# Tuning an antibody against a DUF6894 protein

The surface this antibody covers is a stretch of beta strands flanked by helices, with hydrophobic side chains lying among polar and charged ones. It belongs to a DUF6894 domain-containing protein from Alphaproteobacteria. All structures and binding effects here come from computation rather than experiment.

Target sequence: MPHYHLNIYNGHGDTPDAEGRDFPDQAAAHEQAIAGIRSMLSEEALTGAIDLCGRIEIVADDGAIVAVVPFSDAVAIRSPHPPA

Starting antibody Fv: VH: QVQLVESGGGVVQPGRSLRLSCAASGFTVTTYDMHWVRQAPGKGLEWVALISGDGSNKYYADSVKGRFTISRDNSKNTVYLQVNTLRAEDTALYYCARALTFGNPFYAGIFLYWGQGTLVTVSS VL: QSVLTQPPSVSAAPGQMVTISCSGSSSNIGSNYVSWYQHLPGTAPKLLIYDNSTRLSGIPDRFSGSKSGTSVTLGITGLQTGDEADYYCGTWDISLNRAVFGGGTKLTVL

Structure prediction before any mutation:
């Protein structure tokens, strides 16, 4: 199983995933990244704000980036306005 | 180890067809948007086509629309570009490229992995 | 002609710096993140910078990127002869619904 680190970058700096974990594939790492972003955004929303400025970098053990998951991928924002 | 290996290029007469292949390893082609980008001799990079990770969207450059078709075979982890009704201006080195993100629209034109390219020469 | 405009060439001596501009519009650079590629003849293009300014891992910090409005700039300091290459900016255009590149800039180190 490939081993990946899910490193968080937002407006306050880096939150590295020092240990990483094994995943079946990159799609599984993506699903975990989405879940982590949703968890962070839901906690932030409790304080009245959602900041989509951020990303998770999925990296291999050698530090090579294999994909990027922007925070905006984890949620859809829809206006409550009816069509004009 | 992510690799993209293009094949299927060659020397052909105008009006003929080729099928270009991009064999992927180290990832599953349905996970990412996959692209073709070409470079004519002495010219810059030109985007050609994409197939979205879920296969629901295919987009083409105006210069190839109606003549080129992007497709894939998920069981072979391979993307194809069918290049029909070839013209002299289609002479180029054709690269396969994998997106950086999992379909994010703001990152849509950003390519992390590229193959070595396969050469198509259209001459009479 | 390319959708994004780059100078055709730039040059400087080893150890000096250069900047490479890339101009677009609100439908491309103004709406989407920009990437920069180094292209050495006989090799595949190499992603240097994504999301306007973030270097890919392993890219030296003497490469930098910035964005202002509908223009982006690649900066290269401490030039080395190995930096001689073609450099391309790239992004998505929401009006054309496609990826677009600049025409490329040939860097010569003399």
């Amino acid at each position: 199983m490939p081993h990946y680190h899910l490193n968080i970058y937002n407006g306050h700096g880096d939150t590295p995933d020092a240990e990483g974990r094994d995943f079946p594939d990159q799609a599984a790492a993506h699903e975990q990244a989405i879940a982590g972003i949703r968890s962070m955004l839901s906690e932030e929303a409790l304080t009245g704000a959602i900041d989509l400025c951020g990303r998770i970098e999925i990296v291999a053990d050698d530090g090579a980036i294999v994909a990027v998951v922007p925070f905006s991928d984890a949620v859809a924002i829809r206006s409550p306005h009816p069509p004009a | 180890q992510v690799q993209l290996v293009e094949s299927g290029g060659g020397v052909v007469q105008p009006g003929r067809s080729l099928r270009l292949s991009c064999a992927a390893s180290g990832f599953t082609v349905t996970t990412y948007d996959m692209h073709w980008v070409r470079q004519a001799p002495g010219k810059g990079l030109e985007w050609v086509a994409l197939i979205s990770g879920d296969g629901s969207n295919k987009y083409y450059a105006d210069s190839v629309k109606g003549r080129f078709t992007i497709s894939r075979d998920n069981s072979k982890n391979t993307v194809y570009l069918q290049v029909n009704t070839l013209r002299a201006e289609d002479t180029a080195l054709y690269y396969c490229a994998r997106a950086l993100t999992f379909g994010n629209p703001f990152y849509a034109g950003i390519f992390l992995y590229w193959g070595q390219g396969t050469l198509v020469t259209v001459s009479s | 002609q390319s959708v994004l405009t780059q100078p055709p060439s730039v040059s400087a001596a080893p150890g000096q710096m250069v900047t490479i501009s890339c101009s677009g519009s609100s439908s491309n650079i103004g709406s989407n993140y920009v990437s920069w590629y180094q292209h050495l003849p006989g090799t595949a293009p190499k992603l240097l910078i994504y999301d306007n300014s973030t270097r890919l891992s392993g890219i030296p910090d003497r490469f930098s990127g910035s964005k202002s409005g509908t223009s982006v700039t690649l900066g290269i300091t401490g030039l080395q002869t190995g930096d001689e290459a073609d450099y391309y900016c790239g992004t998505w255009d929401i009006s054309l619904n496609r990826a677009v590149f600049g025409g490329g800039t040939k860097l010569t180190v003399l």

Numbering runs sequentially along each chain. Antibody residues are labelled VH or VL, and the others belong to the target. Each variant is compared with the parent, the best design up to that point.

## VH p.Tyr113Phe

VH Tyr113, in CDR-H3, grazes Ile65 and Val66. Removing its hydroxyl is expected to help binding, and this variant becomes the parent. Phenylalanine keeps the same light contacts, so the gain may reflect a less polar ring beside two hydrophobic side chains.

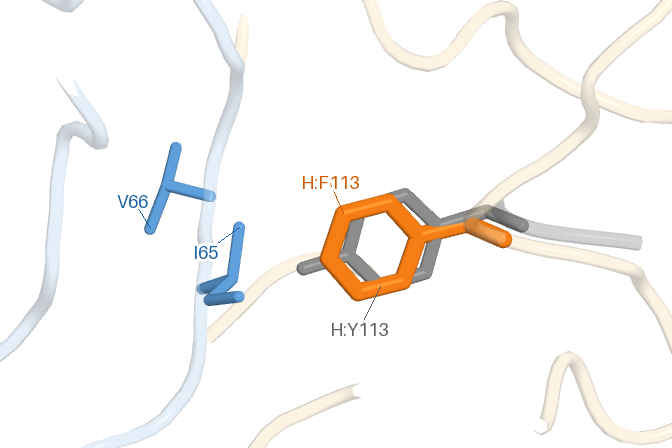
VH p.Tyr113Phe beside Ile65 and Val66, with the old side chain gray, the new one orange and target residues blue. Each close-up shows one of several predicted models, with close polar atoms joined by dashes; some don't hold up in repeat predictions, and the text doesn't count them.

## VH p.Phe27Tyr and VL p.Asp51Lys

VH Phe27 in CDR-H1 brushes Gln26, while VL Asp51 in CDR-L2 makes no lasting target contact. Together, the mutations are predicted to diminish binding sharply. The complex cannot be modelled reliably, and the effects of the added hydroxyl and the charge reversal cannot be separated.

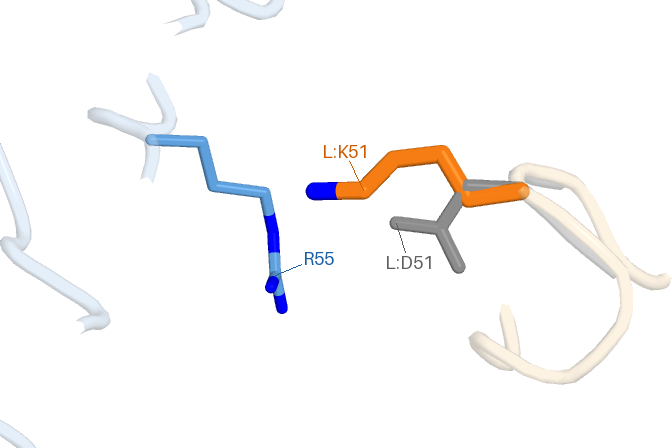
VL p.Asp51Lys near Arg55, with the variant overlaid on the parent's pose.

## VH p.Phe106Asp

VH Phe106 sits in CDR-H3 without consistently touching the target. With aspartate there, the variant scores below the parent. Its placement becomes uncertain, a result that direct contacts do not explain.

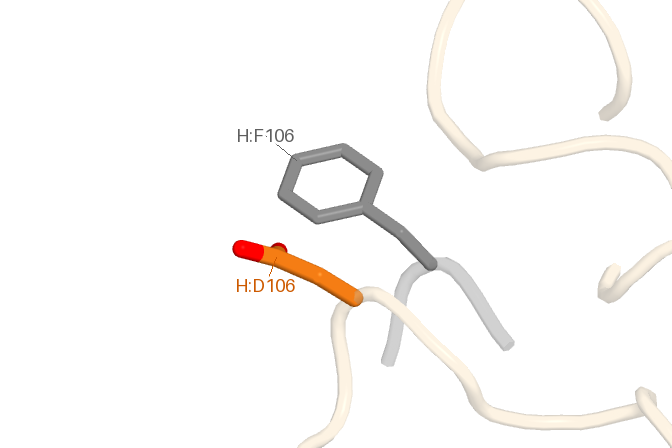
VH p.Phe106Asp, with no target residue near enough to show.

## VH p.Asn104Tyr

VH Asn104, also in CDR-H3, rests against Pro70 and Asp73 and hydrogen-bonds to Ser72 and Asp73. Tyrosine is expected to reduce affinity greatly. No dependable binding mode emerges, probably because a bulky ring cannot reproduce the small amide's bonds.

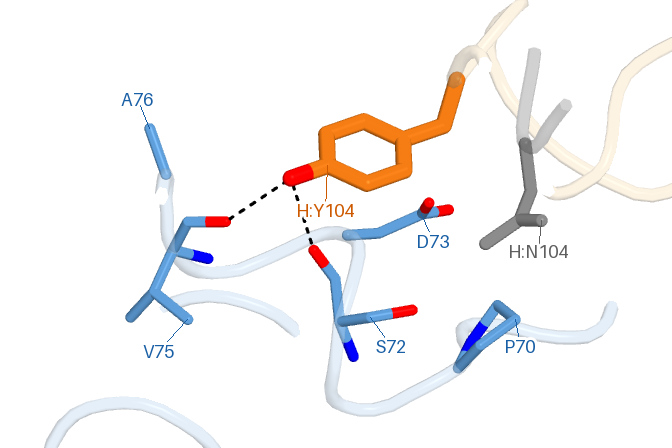
VH p.Asn104Tyr among Pro70, Ser72 and Asp73.

## VL p.Tyr50Phe

In the parent, framework residue VL Tyr50 hydrogen-bonds to Arg55 and Glu57 and lies against Arg55 and Val68. The modelled interaction gets weaker with phenylalanine. The ring keeps its contacts but both hydrogen bonds vanish, suggesting that this hydroxyl matters beside the charged pair.

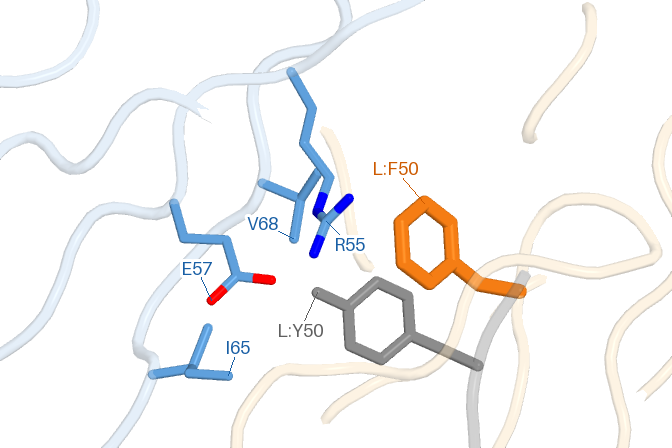
VL p.Tyr50Phe near Arg55, Glu57 and Val68.

## VH p.Phe102Tyr

VH Phe102 of CDR-H3 nestles among His30, Ile58, Ala67 and Val69, where helix meets sheet. Adding a hydroxyl is expected to hurt binding badly. The antibody has no trustworthy placement, perhaps because this largely hydrophobic pocket lacks room for an extra polar group.

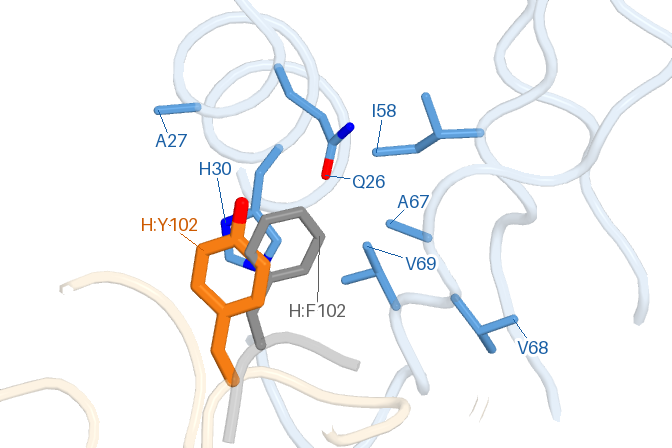
VH p.Phe102Tyr among His30, Ile58, Ala67 and Val69.

## VH p.Phe102Ile

Here isoleucine replaces the ring that touches His30, Ile58, Ala67 and Val69. This is predicted to diminish binding. Only the His30 contact survives, although VL Ser57 gains one with Ile65. The shorter, branched side chain apparently cannot fill the pocket.

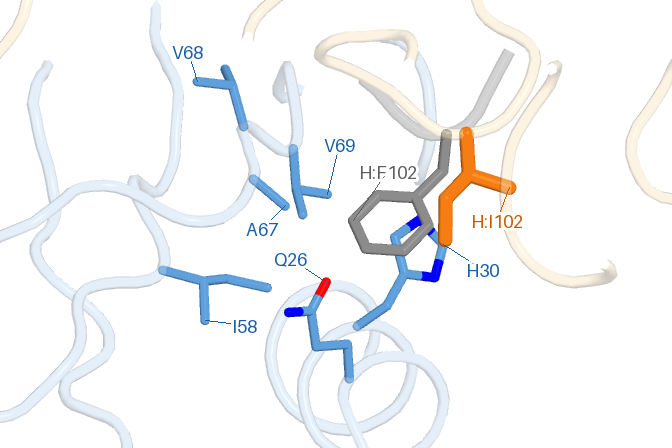
VH p.Phe102Ile with His30, Ile58, Ala67 and Val69.

## VH p.Phe113His

VH Phe113 lightly touches Ile65 and Val66. The histidine variant scores far below the parent. Its bound arrangement is unresolved, but the result fits the earlier tyrosine comparison: a polar ring seems less suited to these hydrophobic neighbours.

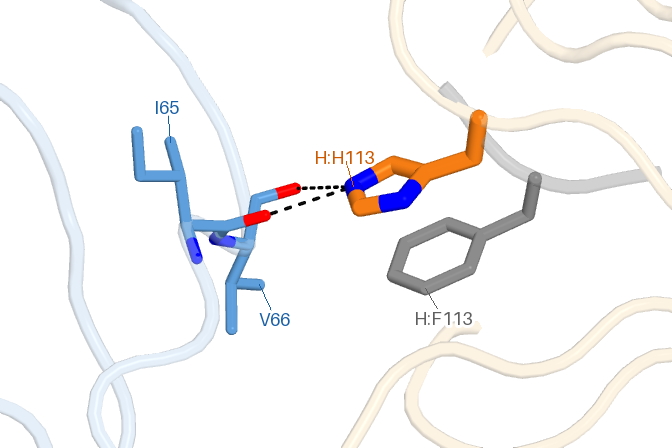
VH p.Phe113His beside Ile65 and Val66.

## VH p.Phe102His

Histidine puts a smaller, more polar ring where VH Phe102 meets His30, Ile58, Ala67 and Val69. The mutation is expected to reduce affinity. The new ring touches only His30, and CDR-H1 loses contacts with Gln26, Ala27 and Ala67. Elsewhere, VH Val2, Thr101 and Leu112 pick up Val66, Asp73 and Ala67, respectively. The antibody seems to shift when the pocket is poorly filled.

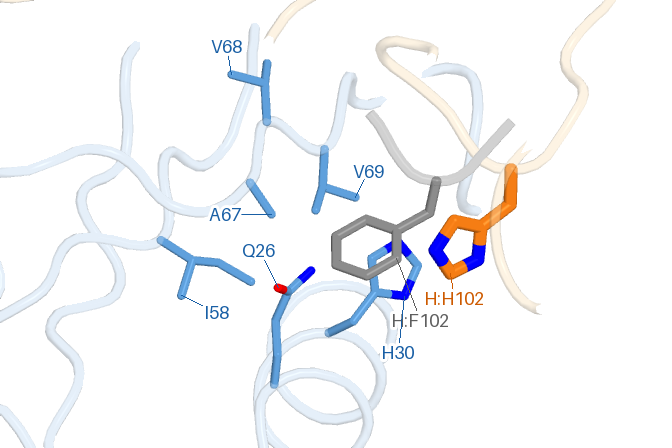
VH p.Phe102His among His30, Ile58, Ala67 and Val69.

## VH p.Leu100Arg

VH Leu100 in CDR-H3 leans on Val68, and their backbones share a hydrogen bond. With arginine, the modelled interaction gets much weaker. No convincing complex results. Arginine could in principle keep the backbone bond, so its long, charged side chain is the likelier problem.

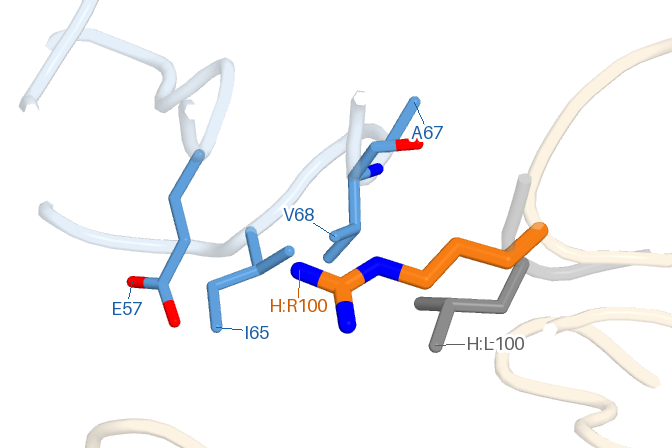
VH p.Leu100Arg near Glu57, Ile65 and Val68, with the variant overlaid on the parent's pose.

## VH p.Arg98Pro and VL p.Thr54Val

VH Arg98, at the base of CDR-H3, hydrogen-bonds to Gln26 and the backbone of Val66. VL Thr54 in CDR-L2 skims Arg55 and Glu57. The pair of mutations is expected to hurt binding severely, leaving the docking uncertain. Proline cannot make arginine's bonds and valine lacks threonine's hydroxyl, so either or both could be responsible.

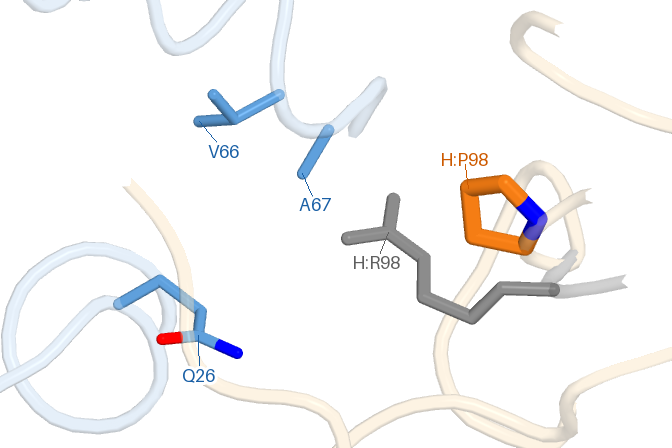
VH p.Arg98Pro near Gln26, Val66 and Ala67.

## VH p.Tyr32Ala

VH Tyr32 in CDR-H1 hydrogen-bonds to Gln26 and sits against Ala67. Trimming it to alanine is predicted to diminish binding steeply. The complex is no longer well defined, plausibly because a methyl group leaves the ring's space empty.

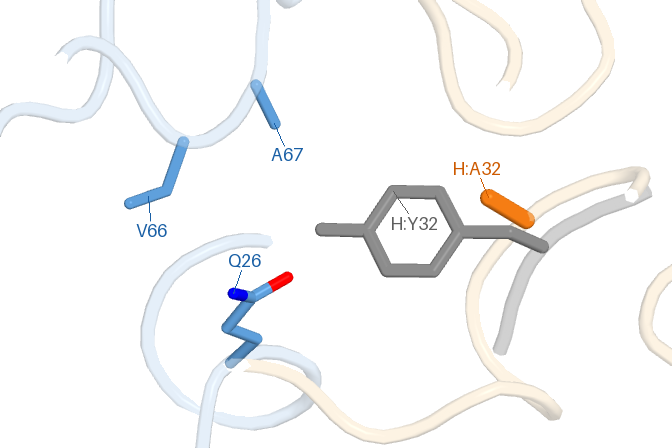
VH p.Tyr32Ala near Gln26, Val66 and Ala67.

## VL p.Thr54Ser

VL Thr54 makes only glancing contact with Arg55 and Glu57, and serine removes just its methyl group. The variant scores far below the parent. It has no reliable placement, and such faint contacts do not account for so large a drop.

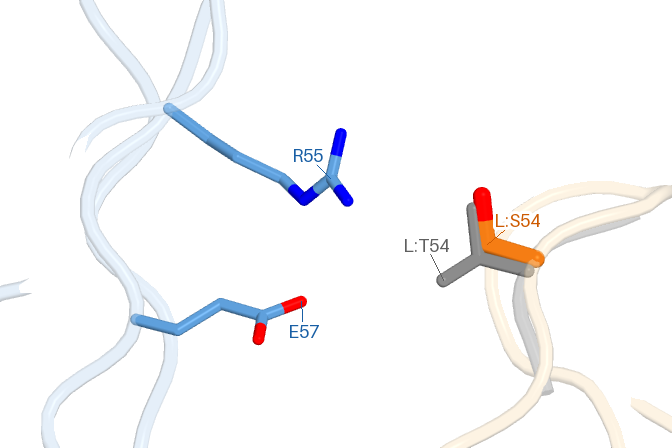
VL p.Thr54Ser near Arg55 and Glu57, with the variant overlaid on the parent's pose.

## VH p.Tyr32Phe and VH p.Phe106Asp

VH Tyr32 bonds to Gln26 and touches Ala67, whereas VH Phe106 has no stable target partner. The combination is expected to enhance affinity, and both mutations pass into the new parent.

VH Phe32 gives up the hydrogen bond but lies against both Gln26 and Ala67, while VH Asp106 still lacks a steady contact. Because the aspartate alone scores below the same parent, the phenylalanine appears to make the difference, although it is never tested by itself. Ring contact may matter more here than the hydroxyl.

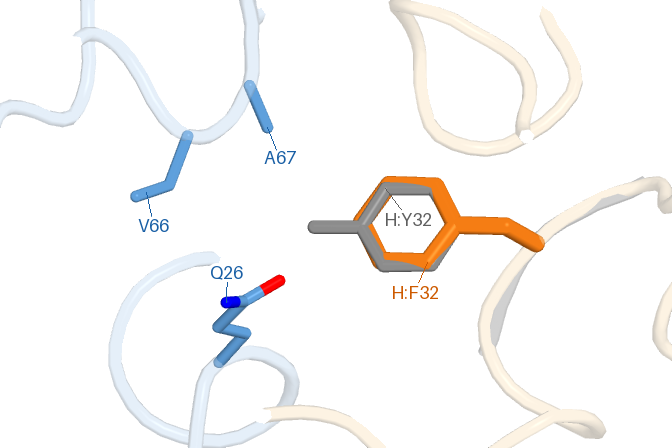
VH p.Tyr32Phe near Gln26, Val66 and Ala67.

## VL p.Ser57Asn

In the current parent, VL Ser57 of CDR-L2 hydrogen-bonds to the target's Glu57. Asparagine is predicted to boost binding and is carried forward. It bonds instead to the backbone of Gly63 and rests on Ile65, so its longer reach may suit this target loop.

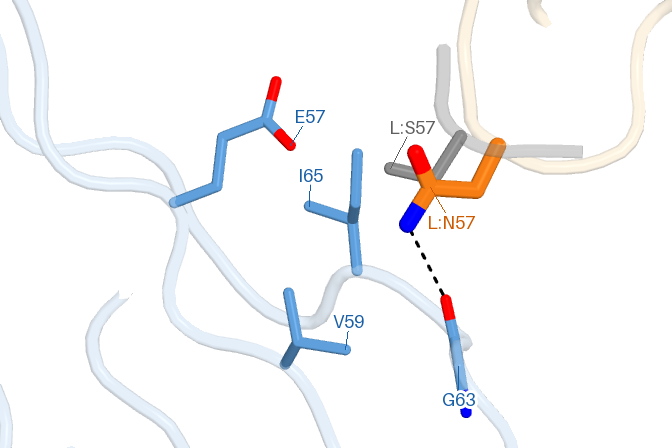
VL p.Ser57Asn near the target's Glu57, Gly63 and Ile65.

## VH p.Phe102Leu

VH Phe102 now contacts Gln26 as well as His30, Ile58, Ala67 and Val69. The modelled interaction gets far weaker with leucine. Only His30 stays in contact, and VH Phe32 loses its hold on Gln26. As with isoleucine, hydrophobicity seems insufficient without the broad, flat ring.

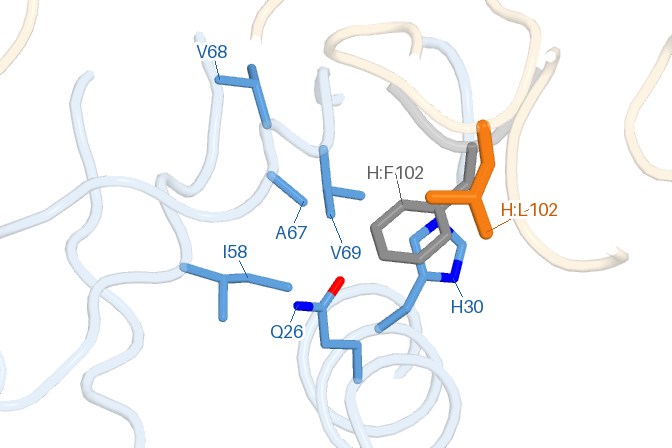
VH p.Phe102Leu among Gln26, His30, Ile58, Ala67 and Val69.

## VH p.Phe32Leu

VH Phe32 lies against Gln26 and Ala67. Leucine is expected to reduce affinity substantially. The binding mode becomes unclear, as it does with alanine, which suggests that this position needs an aromatic ring.

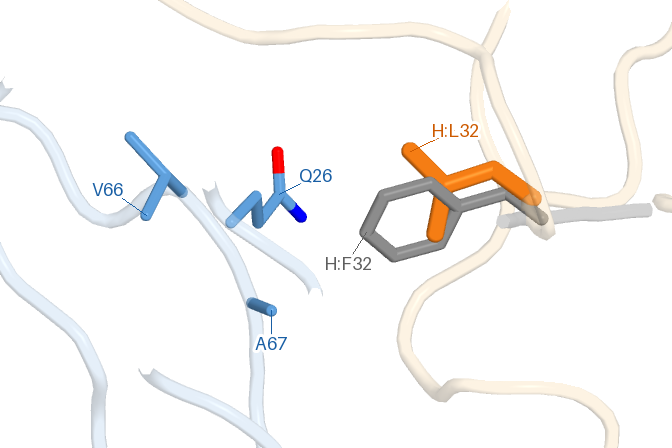
VH p.Phe32Leu near Gln26, Val66 and Ala67.

## What this target wants

The best design combines VH p.Tyr32Phe, p.Phe106Asp and p.Tyr113Phe with VL p.Ser57Asn. It scores far above the starting antibody, and its interface is predicted with moderate confidence.

Best design: VH: QVQLVESGGGVVQPGRSLRLSCAASGFTVTTFDMHWVRQAPGKGLEWVALISGDGSNKYYADSVKGRFTISRDNSKNTVYLQVNTLRAEDTALYYCARALTFGNPDYAGIFLFWGQGTLVTVSS VL: QSVLTQPPSVSAAPGQMVTISCSGSSSNIGSNYVSWYQHLPGTAPKLLIYDNSTRLNGIPDRFSGSKSGTSVTLGITGLQTGDEADYYCGTWDISLNRAVFGGGTKLTVL

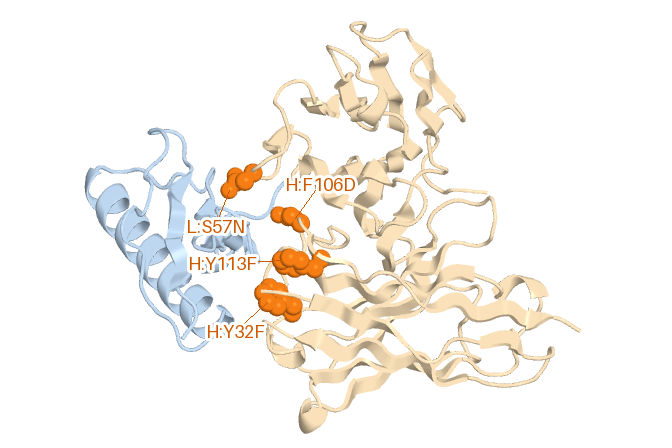
The whole final complex, with the target pale blue, the antibody pale orange and the mutated side chains as orange spheres.

The predictions favor phenylalanine at three sites: VH 102 in the pocket formed by His30, Ile58, Ala67 and Val69, VH 32 against Gln26 and Ala67, and VH 113 beside Val66. VH Leu100 adds a hydrophobic contact and a backbone bond at Val68.

Around these, the models favor well-placed polar groups: VH Asn104 for Ser72 and Asp73, the VL Tyr50 hydroxyl for Arg55 and Glu57, and VL Asn57 for the Gly63 backbone. VH Arg98 bonds to Gln26 and the Val66 backbone, though its contribution is not isolated.

The predictions argue against polar rings at VH 102 or 113, aliphatic side chains at VH 32 or 102, arginine at VH 100 and a bulky ring at VH 104. They also favor keeping threonine at VL 54, where even serine is costly despite the sparse contacts.